Mutants of a minibinder designed against a PqqD family protein

The starting design is a 72-residue minibinder that places a strand and two helices against its target, a PqqD family protein from Bacteroidota. All structures and binding outcomes here are computed, not measured.

Target sequence: MRLKEQFSIRNIGGEYMMVSQSGSGLDYTRVVTLNHTAAFLVESVIQKDFTEEDLIDLLVEKYDVARDVAAKDVQALVGTLLKEGLVEKQE

Starting design: SLTEKKFREVTRLILKVFKRLKAIARRKGNVGGDTEGMSIFVFDLDDPEVRRLVGIFSPLLKEWFSLEKMLN

Predicted starting complex, target first:
Amino acid sequence: MRLKEQFSIRNIGGEYMMVSQSGSGLDYTRVVTLNHTAAFLVESVIQKDFTEEDLIDLLVEKYDVARDVAAKDVQALVGTLLKEGLVEKQE
Amino acid sequence: SLTEKKFREVTRLILKVFKRLKAIARRKGNVGGDTEGMSIFVFDLDDPEVRRLVGIFSPLLKEWFSLEKMLN
């Protein structure tokens, strides 16, 4: 799967925001905020193809958490990204 | 400087809007990964209250980016 748009992650006073770089540059029609951990994952895969396993591996490596905990969090994150149309599946 | 003071004020206003938007998202169950240190908040623009807050937020964001550029 892959992020549909060129996003950048901006730290605004401790809140991380996904900012779409749409062609108009003036249209902020989508607001998505992330905590630090979610921002780390999303930032790691900007402009890249990725899988849920790639994200799980990043979490386990970075935060030394149990893989089943990481998988649950990644599944929730990816599920939200798919539901809101922020990522597209590779077909 | 006056620019830095305005930057901090605009940042504070943006964070207040985020707090309101997050409360709406939690109430509606639109929170992904809100467990053990990971979360994502996506705001439903079909909600009139969300659209109103985004209307306040958008010009603040433009100002924030302009001020950030001036300070960097």
């Amino acid at each position: 799967m892959r992020l549909k748009e060129q996003f950048s992650i901006r730290n605004i006073g401790g809140e991380y925001m996904m900012v779409s770089q749409s062609g108009s540059g003036l249209d902020y029609t989508r607001v998505v905020t992330l905590n630090h951990t979610a921002a780390f994952l999303v930032e790691s895969v900007i402009q890249k193809d990725f899988t849920e396993e790639d994200l799980i591996d990043l979490l386990v490596e970075k935060y030394d958490v149990a893989r089943d905990v990481a998988a649950k969090d990644v599944q929730a994150l990816v599920g939200t990204l798919l539901k809101e149309g922020l990522v597209e599946k590779q077909e | 400087s006056l620019t830095e003071k305005k930057f901090r004020e605009v940042t504070r206003l943006i964070l207040k809007v985020f707090k309101r938007l997050k409360a709406i998202a939690r109430r509606k169950g639109n929170v992904g990964g809100d467990t053990e240190g990971m979360s994502i908040f996506v705001f439903d623009l079909d909600d009139p209250e969300v659209r109103r807050l985004v209307g306040i937020f958008s010009p603040l964001l433009k100002e924030w980016f302009s001020l950030e550029k001036m300070l960097n």

The binder's first helix lies over target Ile12, Glu15 and Met17, and its second strand runs beside target Val31 and Val32. Its second helix reaches target Arg10, Ile12, Met17 and Tyr28. Each mutant is made from, and compared with, the best design so far, and only mutations predicted to improve it are carried forward.

1. Binder leucine 61, which touches target Met17 and Tyr28 from the second helix, is changed to methionine. The predicted interaction gains strength over the starting design, and the mutation is kept. Met61 retains both neighbors and adds target Ile12, while binder Glu68 settles against target Arg10. The longer, flexible side chain probably spans this hydrophobic patch better.

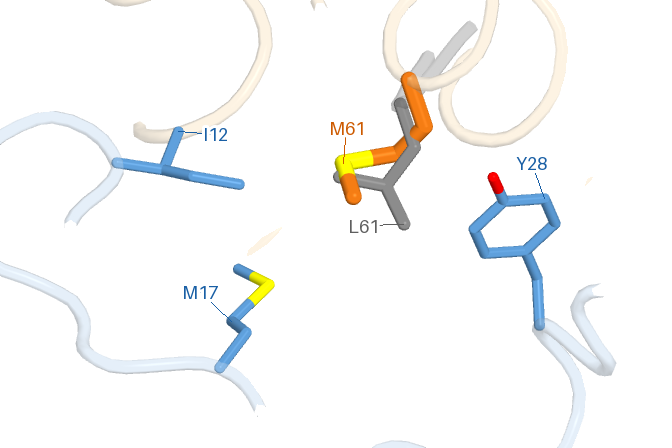
Leucine 61 to methionine, with the old side chain gray, the new one orange, and target Ile12, Met17 and Tyr28 blue. Throughout, dashed lines are the polar contacts of just the one model drawn; some don't hold up in repeat predictions, and the text doesn't count them.

2. Binder serine 39, in the second strand, is changed to tyrosine. The serine shares a backbone hydrogen bond with target Thr33. The mutation leaves predicted affinity about unchanged and is not kept. Tyr39 makes the same bond and no new contact, suggesting that this position contributes mainly through its backbone.

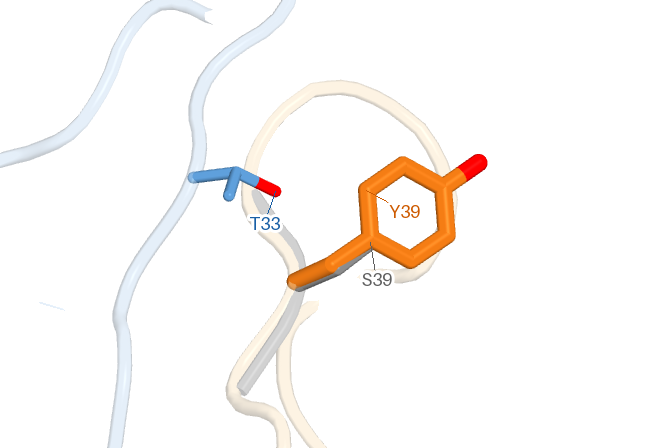
Serine 39 to tyrosine, beside target Thr33.

3. Binder phenylalanine 18, a first-helix residue resting on target Glu15, Met17, Val31 and Thr33, is changed to methionine. Binding is predicted to be worse. The methionine keeps only target Met17 and Val31, and binder Glu68 loses its close fit with target Arg10. A slender chain apparently covers less of this surface than a ring does.

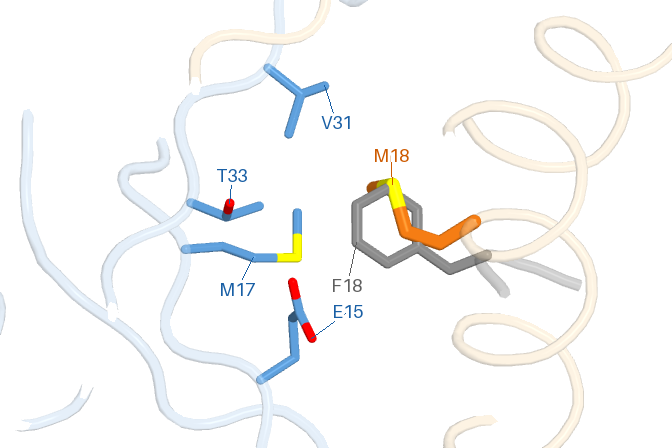
Phenylalanine 18 to methionine, with target Glu15, Met17, Val31 and Thr33.

4. Binder phenylalanine 41, in the second strand, is changed to threonine. The phenylalanine lies against target Thr33 and pairs its backbone with target Val31. The modelled interaction loses a great deal of strength. The binder shifts, Thr41 pairs with target Thr33 instead, and the backbone bond from binder Gly37 to target Asn35 breaks. The large side chain may help hold the strand in register.

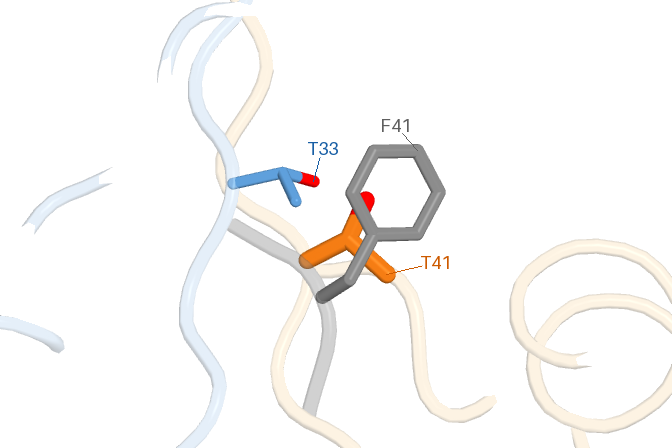
Phenylalanine 41 to threonine near target Thr33, with the old binder laid onto the new pose.

5. Two binder mutations are combined, leucine 15 to serine in the first helix and valine 42 to asparagine in the second strand. The leucine contacts target Gly13 and Glu15, whereas the valine only grazes target Thr29. The pair raises predicted affinity, and both are kept. Ser15 lightly brushes target Ile12 and Gly13, as Asn42 does target Thr29 and Arg30. Binder Glu36 meets target Ala76, and binder Phe57 leaves target Met17. Polar residues may suit these peripheral sites, but the contacts give no clear explanation, and neither mutation can be credited alone.

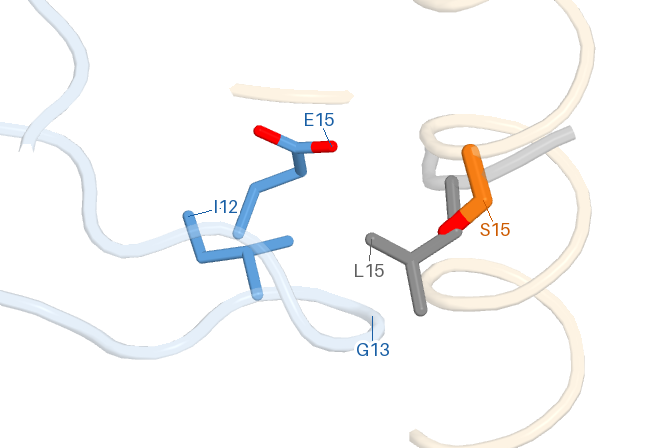
Leucine 15 to serine, with target Ile12, Gly13 and Glu15.

6. Binder phenylalanine 41, which covers target Thr33, is changed to methionine. Computed binding is worse than for the best design so far. The backbone bond to target Val31 survives, but the Thr33 contact does not, implying that strand pairing is only part of this residue's contribution.

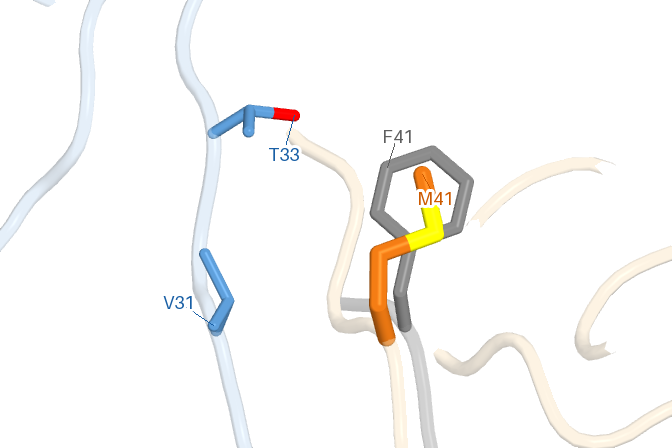
Phenylalanine 41 to methionine, with target Val31 and Thr33.

7. Binder lysine 62, which leans on target Leu26 from the second helix, is changed to aspartate. The predicted interaction strengthens, and the mutation is kept. Asp62 sits against target Tyr28 and hydrogen bonds to it. Binder Ser58 trades a hydrogen bond to the Leu26 backbone for contact with that tyrosine, binder Phe65 reaches Leu26, and binder Met61 leaves target Met17. A carboxylate is a good partner for a tyrosine hydroxyl, which may explain the gain.

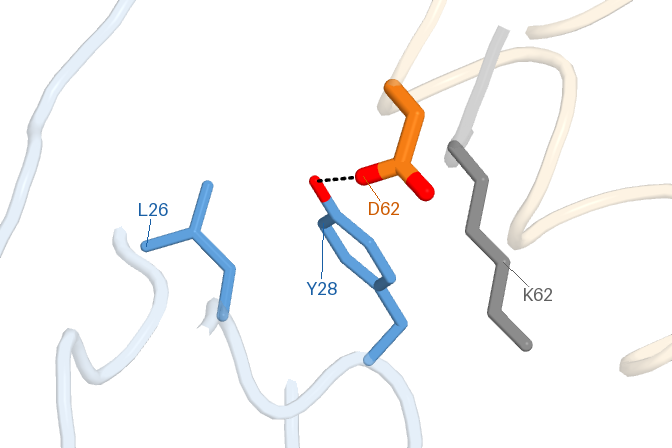
Lysine 62 to aspartate, with target Leu26 and Tyr28.

8. Binder phenylalanine 43, in the second strand, is changed to leucine. The phenylalanine touches target Thr29 and Val31 and shares a backbone bond with Thr29. The mutation lowers predicted affinity. Leu43 keeps the Thr29 interactions but loses Val31, and binder Asp62 fits less closely against target Tyr28. Leucine is probably too short to replace the ring.

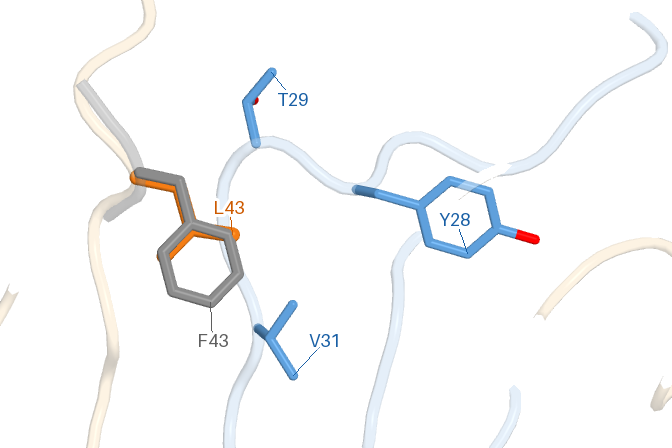
Phenylalanine 43 to leucine, with target Tyr28, Thr29 and Val31.

9. Binder phenylalanine 18, spanning target Glu15, Met17, Val31 and Thr33, is changed to valine. The mutant is predicted to bind less well. Val18 only skims Glu15 and Met17, although binder Phe57 regains target Met17. As with methionine here, reduced coverage of the target's strands is the likely cost.

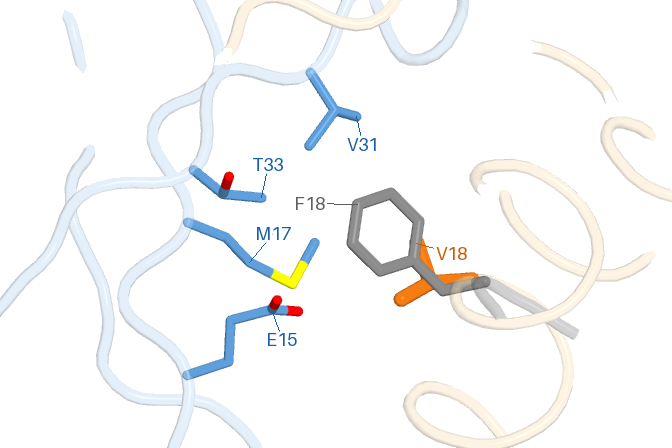
Phenylalanine 18 to valine, with target Glu15, Met17, Val31 and Thr33.

10. Binder threonine 11, which meets target Ile12 from the first helix, is changed to tyrosine. The modelled interaction loses strength. Tyr11 touches target Ile12 and Gly13, and binder Met61 regains target Met17, but packing is lost between binder Ile14 and target Ile12 and between binder Glu68 and target Arg10. The bulky ring may gain its contact at the expense of others.

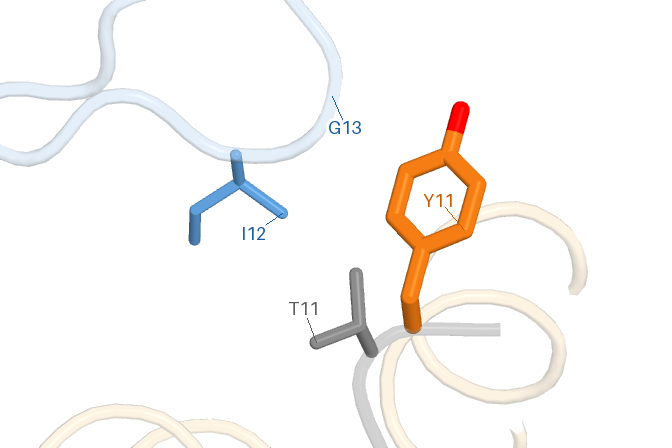
Threonine 11 to tyrosine, with target Ile12 and Gly13.

11. Binder glutamate 68, a second-helix residue that forms a salt bridge with target Arg10, is changed to arginine. This reduces computed affinity. Arg68 finds no stable partner on the target. The likely cause is the charge reversal, which removes the bridge and may repel Arg10.

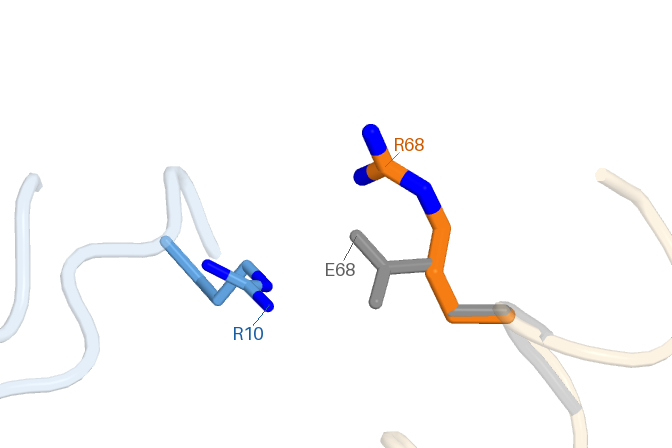
Glutamate 68 to arginine, with target Arg10.

12. Binder glycine 33, in the first strand, is changed to alanine. The glycine backbone hydrogen bonds to target Glu84. Predicted binding is better, and the mutation is kept. Ala33 preserves the bond and also nestles against Glu84, while binder Glu36 gains a hydrogen bond to target Asn35. The methyl group probably adds contact surface and may steady the backbone.

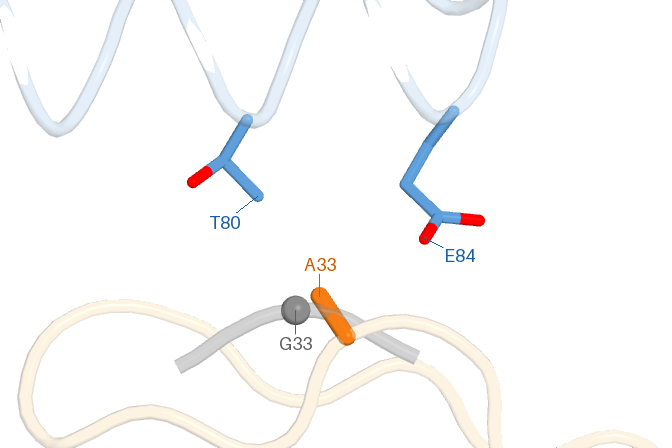
Glycine 33 to alanine, with target Thr80 and Glu84.

13. Binder phenylalanine 41, seated on target Thr33, is changed to leucine. The predicted interaction is far weaker. Leu41 holds the backbone bond to target Val31 but loses Thr33, and the bond between binder Glu36 and target Asn35 disappears. Together with threonine and methionine, this suggests that the site needs the broad aromatic ring, and that hydrophobicity alone is insufficient.

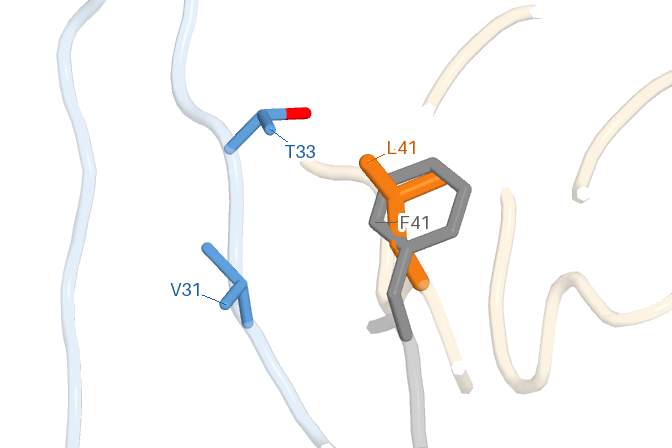
Phenylalanine 41 to leucine, with target Val31 and Thr33.

14. Binder leucine 45, a loop residue touching target Thr29, is changed to methionine. Expected affinity stays about the same, so leucine remains. Met45 makes the same contact, and either nonpolar side chain seems adequate here.

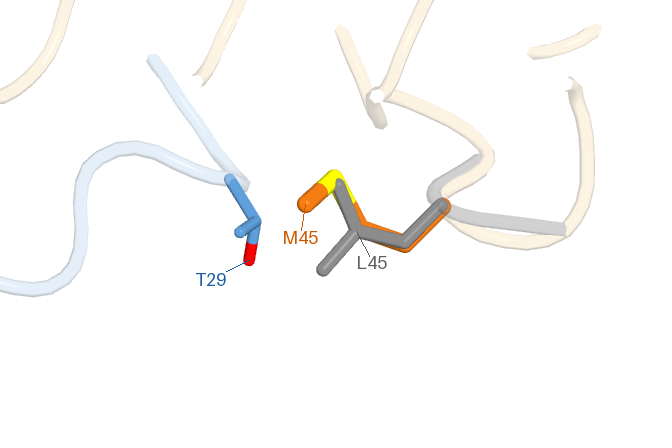
Leucine 45 to methionine, with target Thr29.

15. Binder methionine 38, in the second strand, is changed to glutamate. The methionine sits among target Val32, Leu34, Thr80 and Leu81, between a strand and a helix. Computed binding is far worse. Glu38 touches only target Leu77 and Thr80. Binder Ala33 no longer rests on target Glu84, and binder Glu36 loses its bond to target Asn35. Placing a charge in this largely hydrophobic pocket is probably costly.

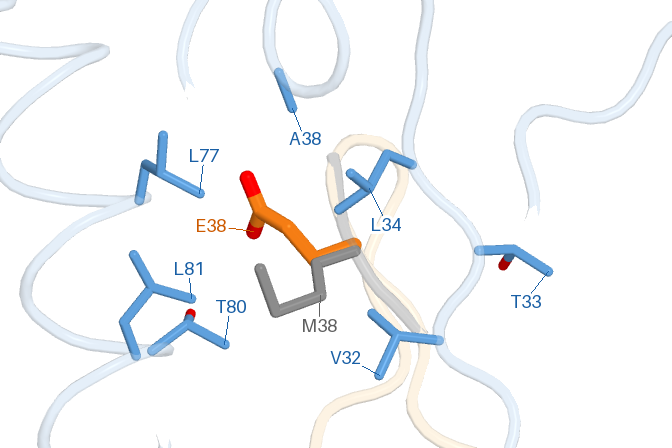
Methionine 38 to glutamate, with target residues including Val32, Leu34, Leu77, Thr80 and Leu81.

16. Binder asparagine 42, in marginal contact with target Thr29 and Arg30, is changed to phenylalanine. The modelled interaction weakens. Phe42 lies against Arg30 and binder Met61 regains target Met17, but binder Asp62 loses its close fit with target Tyr28. That loss may outweigh the added contacts, though the cause is uncertain.

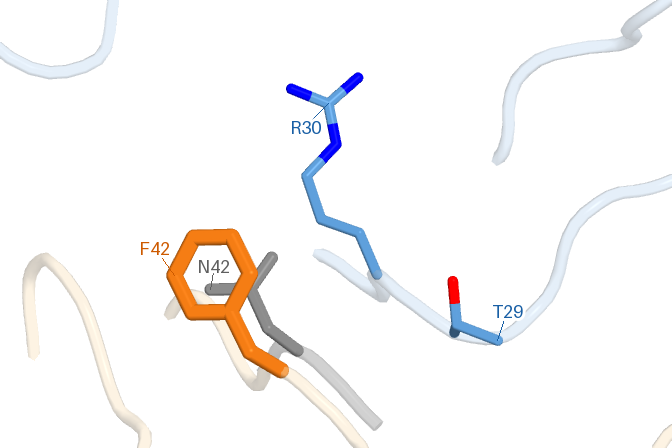
Asparagine 42 to phenylalanine, with target Thr29 and Arg30.

17. Binder methionine 38 is changed to aspartate, and tryptophan 64 to phenylalanine. The methionine occupies the pocket around target Leu34 and Leu81, and the tryptophan, in the second helix, covers target Arg10 and Ile12. The pair sharply lowers predicted affinity. Of the pocket contacts Asp38 keeps only Leu34, adding a hydrogen bond to the target Asn35 backbone. Phe64 keeps only Ile12, and binder Ala33 parts from target Glu84. The result resembles that for glutamate at position 38, but the two mutations' effects cannot be separated.

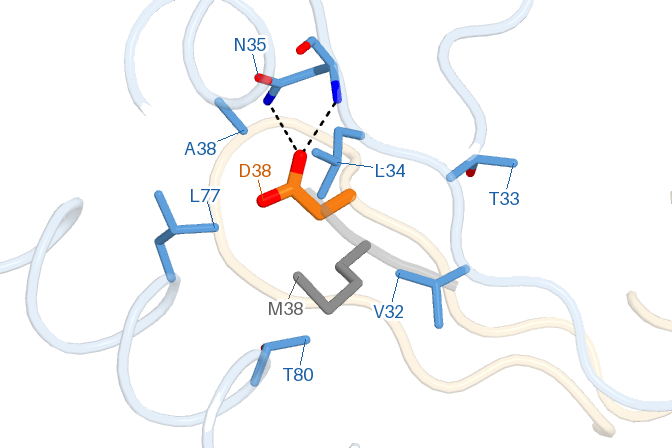
Methionine 38 to aspartate, with target residues including Val32, Leu34, Asn35 and Thr80.

18. In the binder's second strand, isoleucine 40 is changed to methionine and phenylalanine 43 to arginine. The isoleucine contacts target Arg30, Val32 and Glu84, and the phenylalanine target Thr29 and Val31. Binding is predicted to be much worse. Met40 keeps the same neighbors, while Arg43 gives up its position's contacts for a salt bridge with target Glu84. Binder Asn42 takes over the backbone bond to target Thr29, and binder Ala33 and Gly37 lose their bonds to target Glu84 and Asn35, respectively. Disturbed strand pairing is a plausible cause, though neither mutation is tested alone.

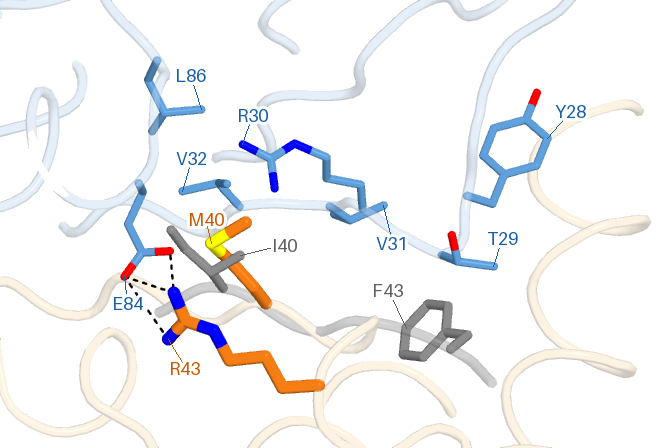
Isoleucine 40 to methionine and phenylalanine 43 to arginine, with target residues including Thr29, Arg30, Val31, Val32 and Glu84.

19. Binder glycine 32, a first-strand residue just within reach of target Glu84, is changed to tyrosine. The predicted interaction loses much of its strength. Tyr32 still makes only glancing contact, and binder Ala33 loses its hold on Glu84. Binder Glu36 loses its bond to target Asn35 and approaches the like-charged target Asp73. The large side chain probably distorts this glycine-rich segment.

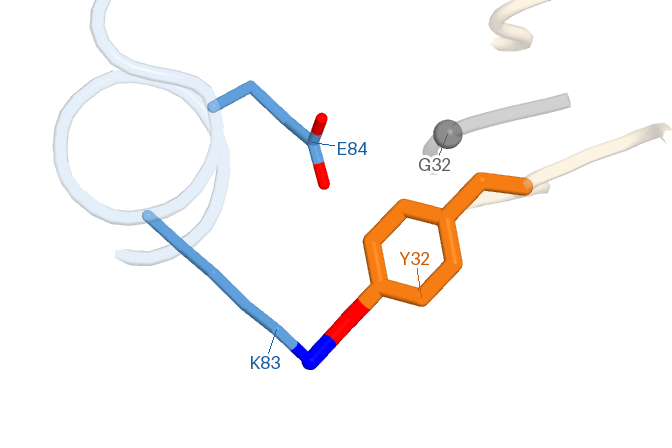
Glycine 32 to tyrosine, with target Lys83 and Glu84.

The best design overall is mutant 12, which carries leucine 15 to serine, glycine 33 to alanine, valine 42 to asparagine, leucine 61 to methionine and lysine 62 to aspartate. It is predicted to bind far better than the starting design, and its interface is modelled with confidence.

Final design: SLTEKKFREVTRLISKVFKRLKAIARRKGNVGADTEGMSIFNFDLDDPEVRRLVGIFSPLMDEWFSLEKMLN

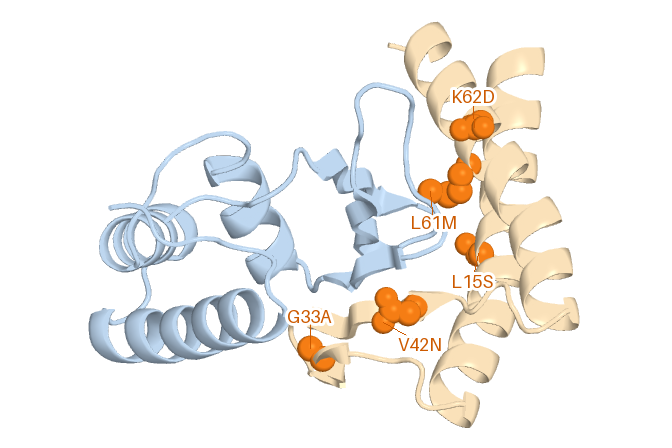
The final complex, with the target pale blue, the binder pale orange, and side chains that differ from the start as orange spheres.

The predictions favor a binder that pairs a strand with the target backbone from Thr29 to Asn35 and covers the adjoining surface with large nonpolar side chains. Phenylalanine is preferred at binder positions 18, 41 and 43, over target Met17, Thr29, Val31 and Thr33, and methionine suits the pocket at binder position 38. On the binder's second helix, they favor methionine at 61, aspartate at 62 to bond with target Tyr28, and glutamate at 68 opposite target Arg10. Near target Glu84, small binder residues do best, with glycine at 32 and alanine at 33. Serine at binder position 15 and asparagine at 42 are favored as a pair, while 39 and 45 each tolerate the one substitution tried.

The predictions disfavor replacing any of the three phenylalanine rings, putting an acidic residue at binder position 38, reversing the charge at 68, or adding aromatic bulk at 11, 32 or 42. On this target, a new contact is not enough to raise predicted affinity, and it must be weighed against the packing and backbone bonds lost elsewhere.